Designing a minibinder against an archaeal nucleotide pyrophosphohydrolase

A tyrosine on a loop marks one end of the binding site on this target, an archaeal nucleotide pyrophosphohydrolase. From there the site runs along a helical surface of glutamates and hydrophobic side chains to a loop bearing an arginine.

Target sequence: MEIRDAQRKIEAFCKERTWDEFRPSLVYVHLMEEISEIGEEILFEEGYKKEGAGHERSNPDVSREFAQTFSLLLQLASHFDVDLDDALARELDVMRERFPPERWQ

Starting minibinder, 74 residues: MTFPEQRVAIQDEWKGLLKSYYQQMIAHYEARKAAGSSERLKELDEREAEIVRKVQEAQREFNRRVAALNAAYQ

Computed backbone of the complex, before any changes:
Amino acid sequence: MEIRDAQRKIEAFCKERTWDEFRPSLVYVHLMEEISEIGEEILFEEGYKKEGAGHERSNPDVSREFAQTFSLLLQLASHFDVDLDDALARELDVMRERFPPERWQ
Amino acid sequence: MTFPEQRVAIQDEWKGLLKSYYQQMIAHYEARKAAGSSERLKELDEREAEIVRKVQEAQREFNRRVAALNAAYQ
Repeated sequence: MEIRDAQRKIEAFCKERTWDEFRPSLVYVHLMEEISEIGEEILFEEGYKKEGAGHERSNPDVSREFAQTFSLLLQLASHFDVDLDDALARELDVMRERFPPERWQ
Repeated sequence: MTFPEQRVAIQDEWKGLLKSYYQQMIAHYEARKAAGSSERLKELDEREAEIVRKVQEAQREFNRRVAALNAAYQ
């Protein structure tokens, strides 16, 4: 699936539920909350938290957490009329010029 | 507190704040649906901006605390 196709699917999903009427600020705050969930998973991955040692995972399927975060980012970008496929392609060209791989050898 | 315990505490506090602000934004949105005037909507715009500022402040505080903790163990 291309990023543009994913973005359009999320737009349609939101429109079917009138979620496109939420203001960008609500989408932003929800996105930040979901990012904090990924931060918790990093603590489990890095061993600062262990399941059953006084900690319980709030989301046992990390792929769902990333998908939820990504869908909110797609929704937010649509509020600003940003095509993320185009934006990323252009940013990659900028980054290739600014950070050539030989600097990291 | 140990370094791992401090790192967990910083993360848990940040997560708790963001969950709280998200719940406040949900309640705020219900107030917007019920608003009967443009004056009321302007008041609610200020409340919305305040919640966003609190989220941004929580992010900055989290970043400061993680950086300070890492520096203490470098």

Every structure and outcome here is a computed prediction, and none comes from experiment. Each variant carries mutations in the binder and is compared with the template, the best design so far.

Problem. Is it correct to say that the F3Y, Q11V variant outperforms the starting design?

Solution. Yes, it is predicted to bind better and becomes the template. Both positions lie in the binder's first helix. Tyr3 rests on target Tyr48, as Phe3 did, while Val11 keeps the glutamine's contact with target Leu43 but not Gly39. Nearby, binder Arg7 trades target Leu43 for a salt bridge with Glu46, and binder Trp14 reaches target Ile35. A compact hydrophobic valine plausibly suits the leucine, though neither mutation can be credited alone.

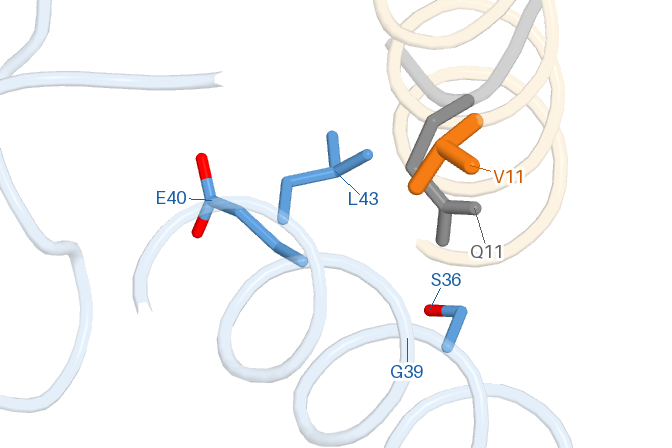
Q11V, with the old side chain gray, the new one orange, and target Ser36, Gly39, Glu40 and Leu43 blue. Each close-up shows one of several predicted models, with close polar atoms joined by dashes; the text goes by what most predictions agree on, which may be fewer bonds.

Problem. After K15Y and K19E, does the binder attach better?

Solution. No, it is predicted to attach far less well, and no reliable complex emerges. In the template's first helix, Lys15 forms salt bridges with target Glu37 and Glu40, and Lys19 grazes target Glu33. Removing both positive charges and adding a negative one probably suits this acidic stretch poorly.

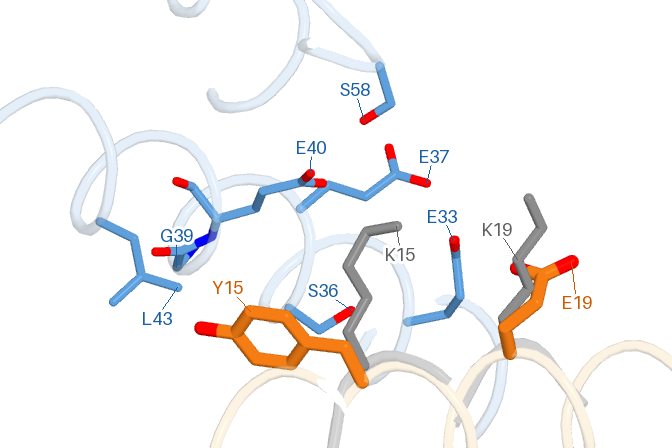
K15Y and K19E beside target Glu33, Ser36, Glu37 and Glu40.

Problem. Do Y3V and V8Y reduce affinity?

Solution. Yes, predicted affinity falls sharply, and the binder's placement becomes uncertain. Early in the template's first helix, Tyr3 and Val8 both lie against target Tyr48, with the valine also meeting target Leu43 and Lys49. Shrinking one side chain may remove packing, while enlarging the other may crowd the loop.

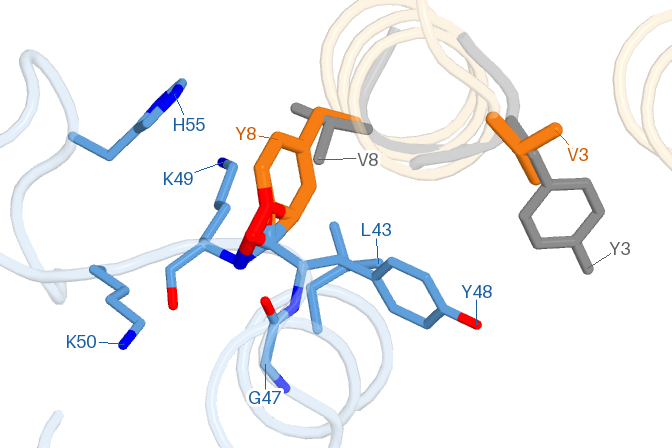
V8Y and Y3V near target Leu43, Tyr48 and Lys49.

Problem. Is binding better after E30Y, or not?

Solution. Better, by prediction, and this variant becomes the template. Neither side chain at this first-helix position holds a lasting contact with the target. Elsewhere, binder Lys15 gains a hydrogen bond to target Ser58 and binder Leu18 meets target Glu33, while binder Tyr22 and Val52 lose some packing. These scattered shifts do not clearly explain the gain.

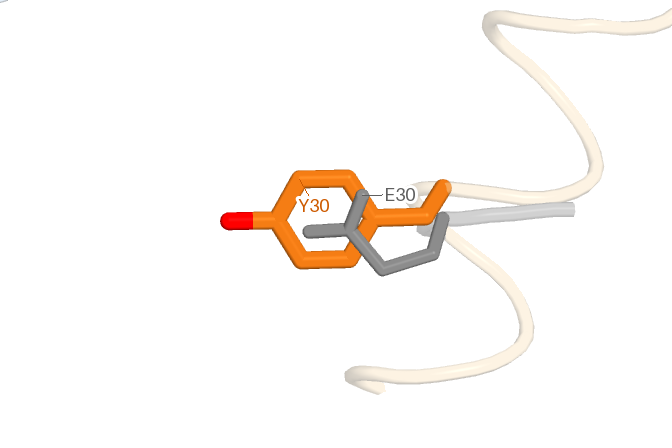
E30Y, with no target residue close enough to be drawn.

Problem. Would you expect P4W to help the binder engage the target?

Solution. No, it is expected to hinder engagement. Near the start of the first helix, Trp4 touches target Tyr48 as Pro4 did. However, binder Tyr3 and Arg7 both lose that tyrosine, and the salt bridge to target Glu46 disappears. The large indole seems to displace its neighbours.

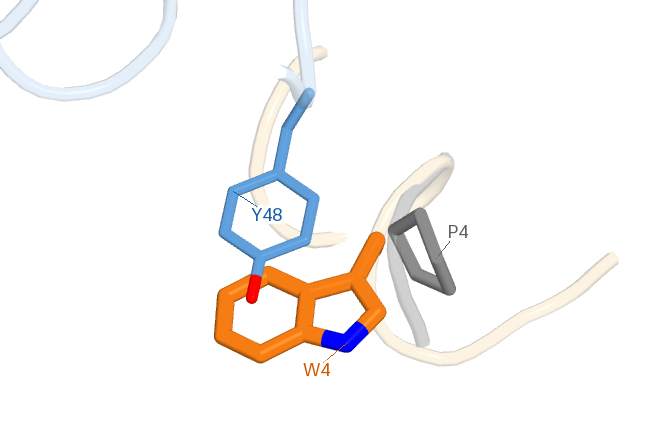
P4W beside target Tyr48.

Problem. Is it correct that the R7L, Y30E variant outperforms the template?

Solution. No, its predicted binding is far worse. In the first helix, Leu7 keeps the contact with target Tyr48 and adds Leu43, but cannot replace the arginine's salt bridge to target Glu46. Binder position 30 still has no steady partner. Because Y30E undoes an earlier gain, the missing salt bridge may be only part of the cost.

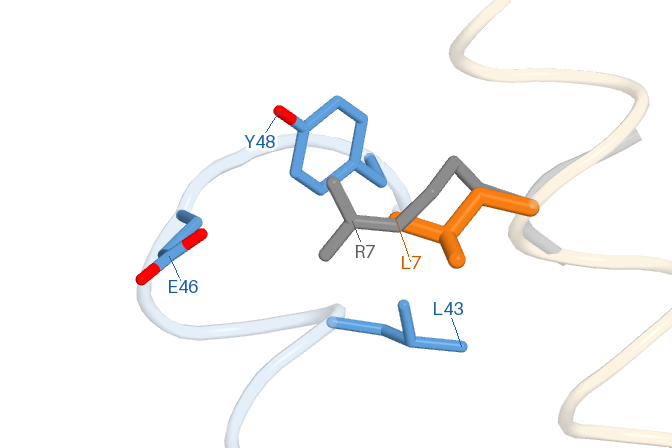
R7L near target Leu43, Glu46 and Tyr48.

Problem. Does the binder attach better after Y3W and L18F?

Solution. No, modelled attachment is much weaker. Both first-helix positions keep their partners: target Tyr48 for binder Trp3, and target Met32 and Glu33 for binder Phe18. The larger rings may fit less comfortably, but the contacts leave the drop unexplained.

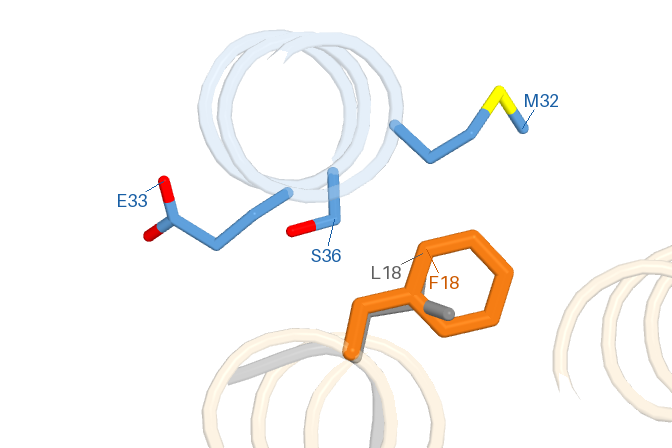
L18F beside target Met32, Glu33 and Ser36.

Problem. Do D12N and D45F reduce affinity?

Solution. Yes, computed affinity drops greatly. Asp12, in the binder's first helix, pairs with target Lys49 despite lying near the like charge of target Glu40. Neutral Asn12 only brushes that lysine. In the second helix, binder position 45 scarcely reaches target Arg23 before or after. The lost salt bridge is a likely contributor, though the phenylalanine may carry its own cost.

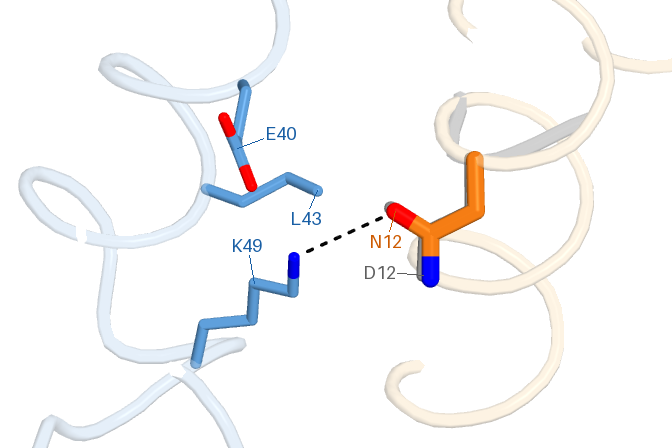
D12N near target Glu40, Leu43 and Lys49.

Problem. Is binding better after Y21D and E48H, or not?

Solution. It is predicted to be far worse, with no dependable binding arrangement. The template's Glu48, in the second helix, forms a salt bridge with target Arg23 and a hydrogen bond with target Ser25. Histidine cannot supply that negative charge. Binder Tyr21, in the first helix, only skims target Val29, but an aspartate there could weaken the helix.

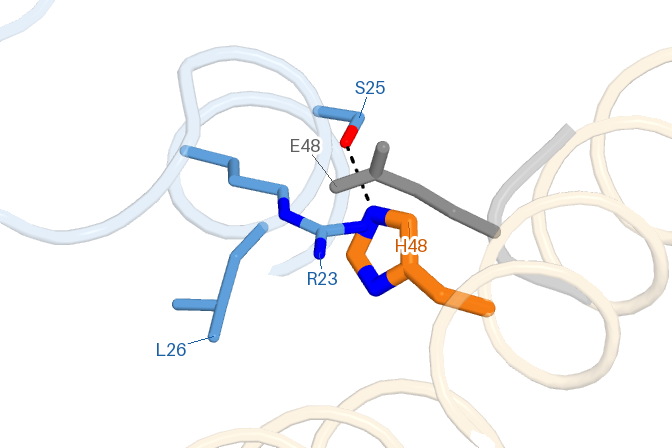
E48H beside target Arg23, Ser25 and Leu26.

Problem. Would you expect L18P and E48N to help engagement?

Solution. No, they are predicted to hinder it severely, and the binder cannot be placed with confidence. Binder Leu18 normally lies against target Met32 and Glu33, and proline probably disrupts the middle of the first helix. In the second helix, Asn48 lacks the charge that paired with target Arg23. Either mutation could be responsible.

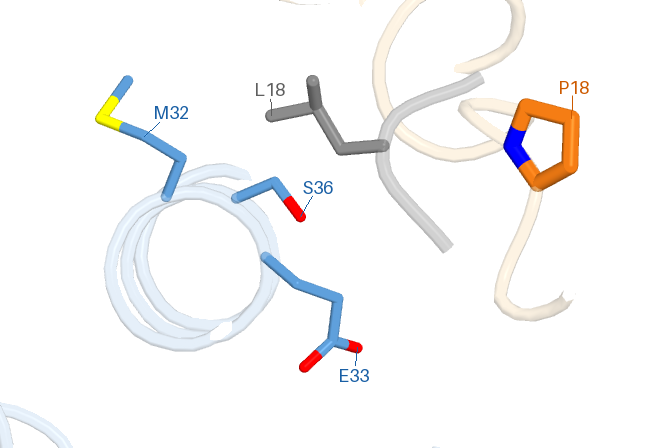
L18P, with the variant laid onto the earlier design's pose, near target Met32, Glu33 and Ser36.

Problem. Is it correct that the Y21Q variant outperforms the template?

Solution. No, predicted binding is on par, so the template keeps Tyr21. Both side chains make only glancing contact with target Val29, suggesting that this first-helix position does not need an aromatic ring.

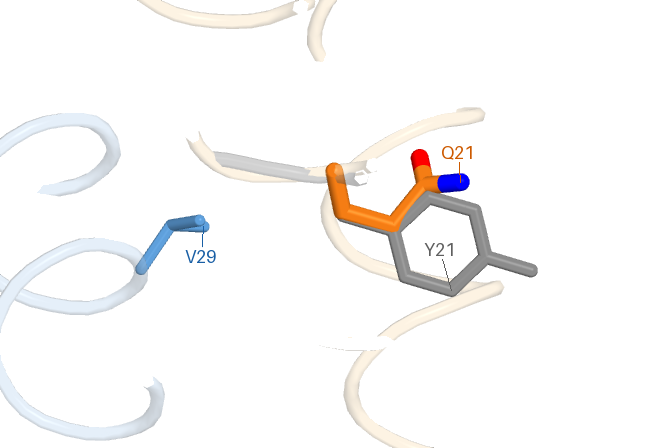
Y21Q beside target Val29.

Problem. After D12K, does the binder attach better than before?

Solution. No, it is predicted to attach less well. Reversing this first-helix charge removes the repulsion from target Glu40, but also the salt bridge to target Lys49, and binder Lys12 finds no lasting partner. As with the variant containing D12N, the pairing appears to be worth more than the repulsion costs.

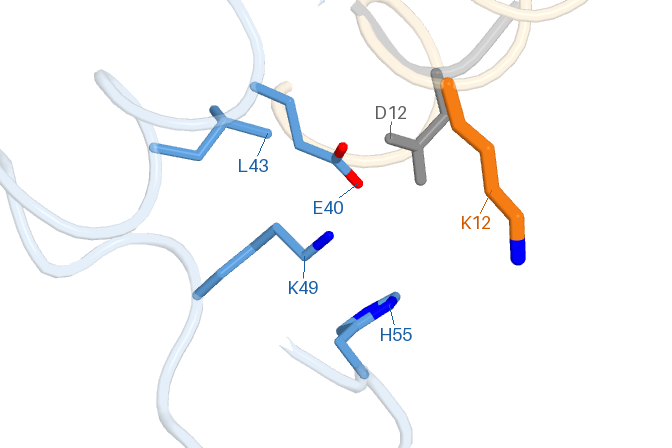
D12K near target Glu40, Leu43, Lys49 and His55.

Problem. Does E48A reduce affinity?

Solution. Yes, predicted affinity decreases steeply. Alanine at this second-helix position loses the salt bridge to target Arg23 and the hydrogen bond to target Ser25, which it now hardly reaches. Binder Asp45 picks up the arginine without rescuing the variant, and binder Arg7 loses target Glu46. This single mutation isolates the importance of binder Glu48, probably for both its charge and its reach.

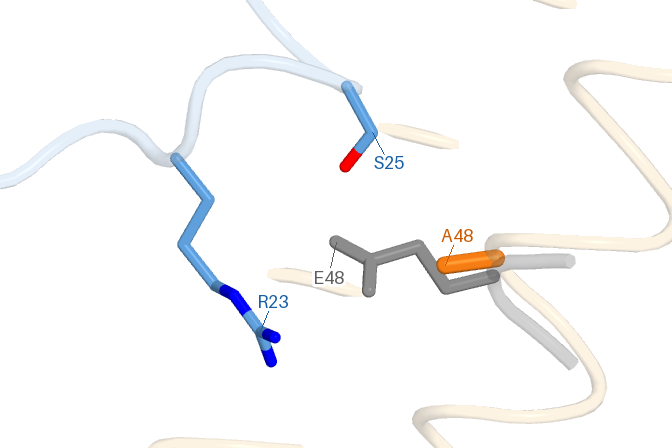
E48A beside target Arg23 and Ser25.

Problem. Is binding better after V8A and V11F, or not?

Solution. It is computed to be much worse. In the first helix, Ala8 keeps target Lys49 but loses Tyr48, while binder Phe11 adds target Gly39 to the existing contact with Leu43. Binder Arg7 and Trp14 lose target Glu46 and Ile35, respectively. One side chain may be too small and the other too bulky, but their effects are not separated.

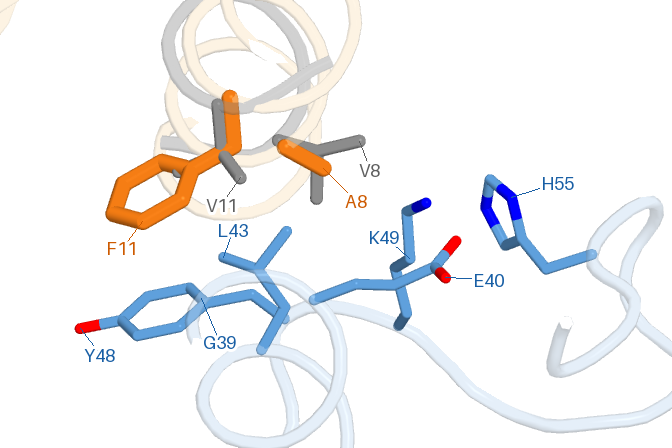
V8A and V11F near target Gly39, Leu43, Tyr48 and Lys49.

Problem. Would you expect Y22W and Y29I to help engagement?

Solution. No, they are expected to hinder it greatly. Later in the first helix, Trp22 spreads onto target Leu26 and Val29 but loses the tyrosine's hydrogen bond to target His30. Binder Ile29 still meets target Phe22 and Leu26. Broader packing may not repay the lost hydrogen bond, and losing the ring at binder position 29 could also matter.

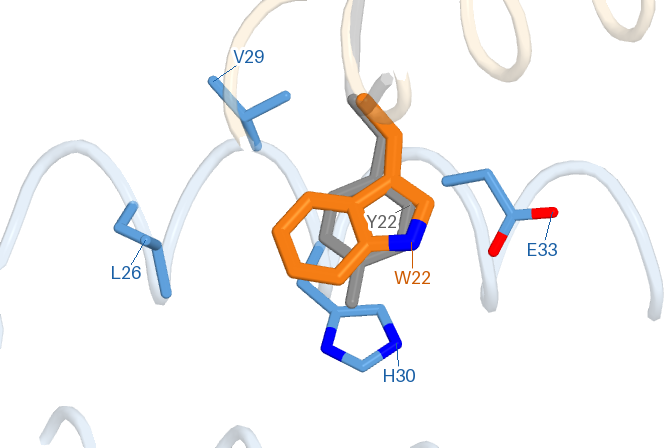
Y22W beside target Leu26, Val29, His30 and Glu33.

Problem. Is it correct that the Y29H, F62Y variant outperforms the template?

Solution. Yes, it is predicted to bind better and becomes the template. His29, in the first helix, rests on target Phe22 and Leu26 as the tyrosine did, and binder Ile26 now reaches that leucine too. Binder position 62, in the second helix, has no steady target contact before or after. A smaller ring may fit better, but neither mutation is isolated, and the Ile26 contact also appears in variants that fare worse.

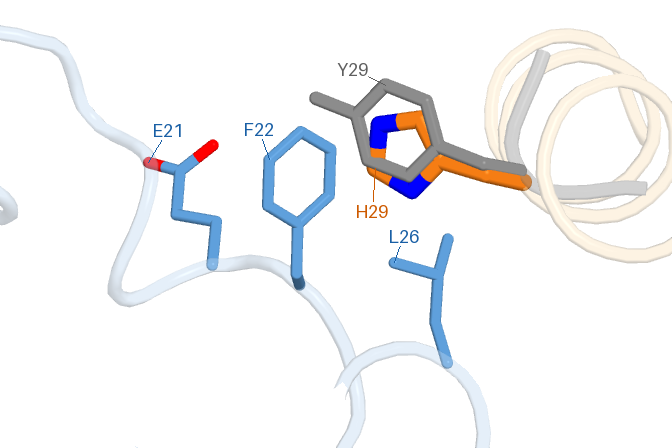
Y29H near target Glu21, Phe22 and Leu26.

The best design overall carries F3Y, Q11V, Y29H, E30Y and F62Y. It is predicted to bind far better than the starting design, with a confidently modelled interface.

Final sequence: MTYPEQRVAIVDEWKGLLKSYYQQMIAHHYARKAAGSSERLKELDEREAEIVRKVQEAQREYNRRVAALNAAYQ

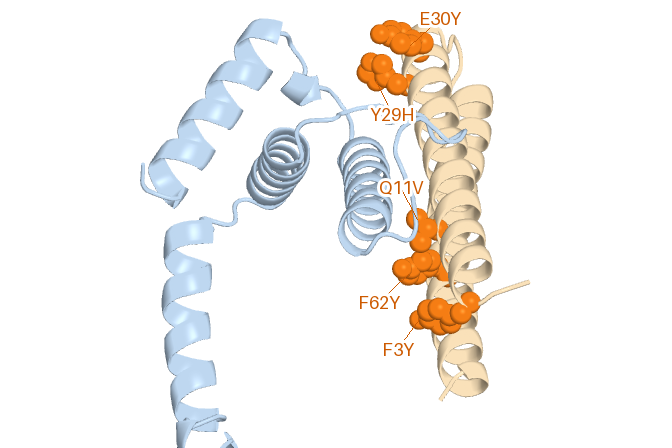
The whole final complex, with the target pale blue, the binder pale orange, and side chains that differ from the start as orange spheres.

The predictions favor a binder that matches the target's charges along the site. Single mutations support binder Glu48 against target Arg23 and Ser25, and binder Asp12 against target Lys49. Paired mutations suggest keeping binder Lys15 against target Glu37 and Glu40, binder Arg7 against target Glu46, and the hydrogen bond from binder Tyr22 to target His30.

For packing, the favored binder surrounds target Tyr48 with Tyr3 and the compact Pro4 and Val8. It also sets Val11 on target Leu43, Leu18 on target Met32, and a ring such as His29 on target Phe22 and Leu26. Binder position 21 tolerates glutamine, and binder Tyr30 helps without a steady contact. The predictions argue against removing the paired charges or putting tryptophan at binder position 4. Less certainly, they discourage bulky rings at binder positions 8, 11 and 18, and proline in the middle of the first helix.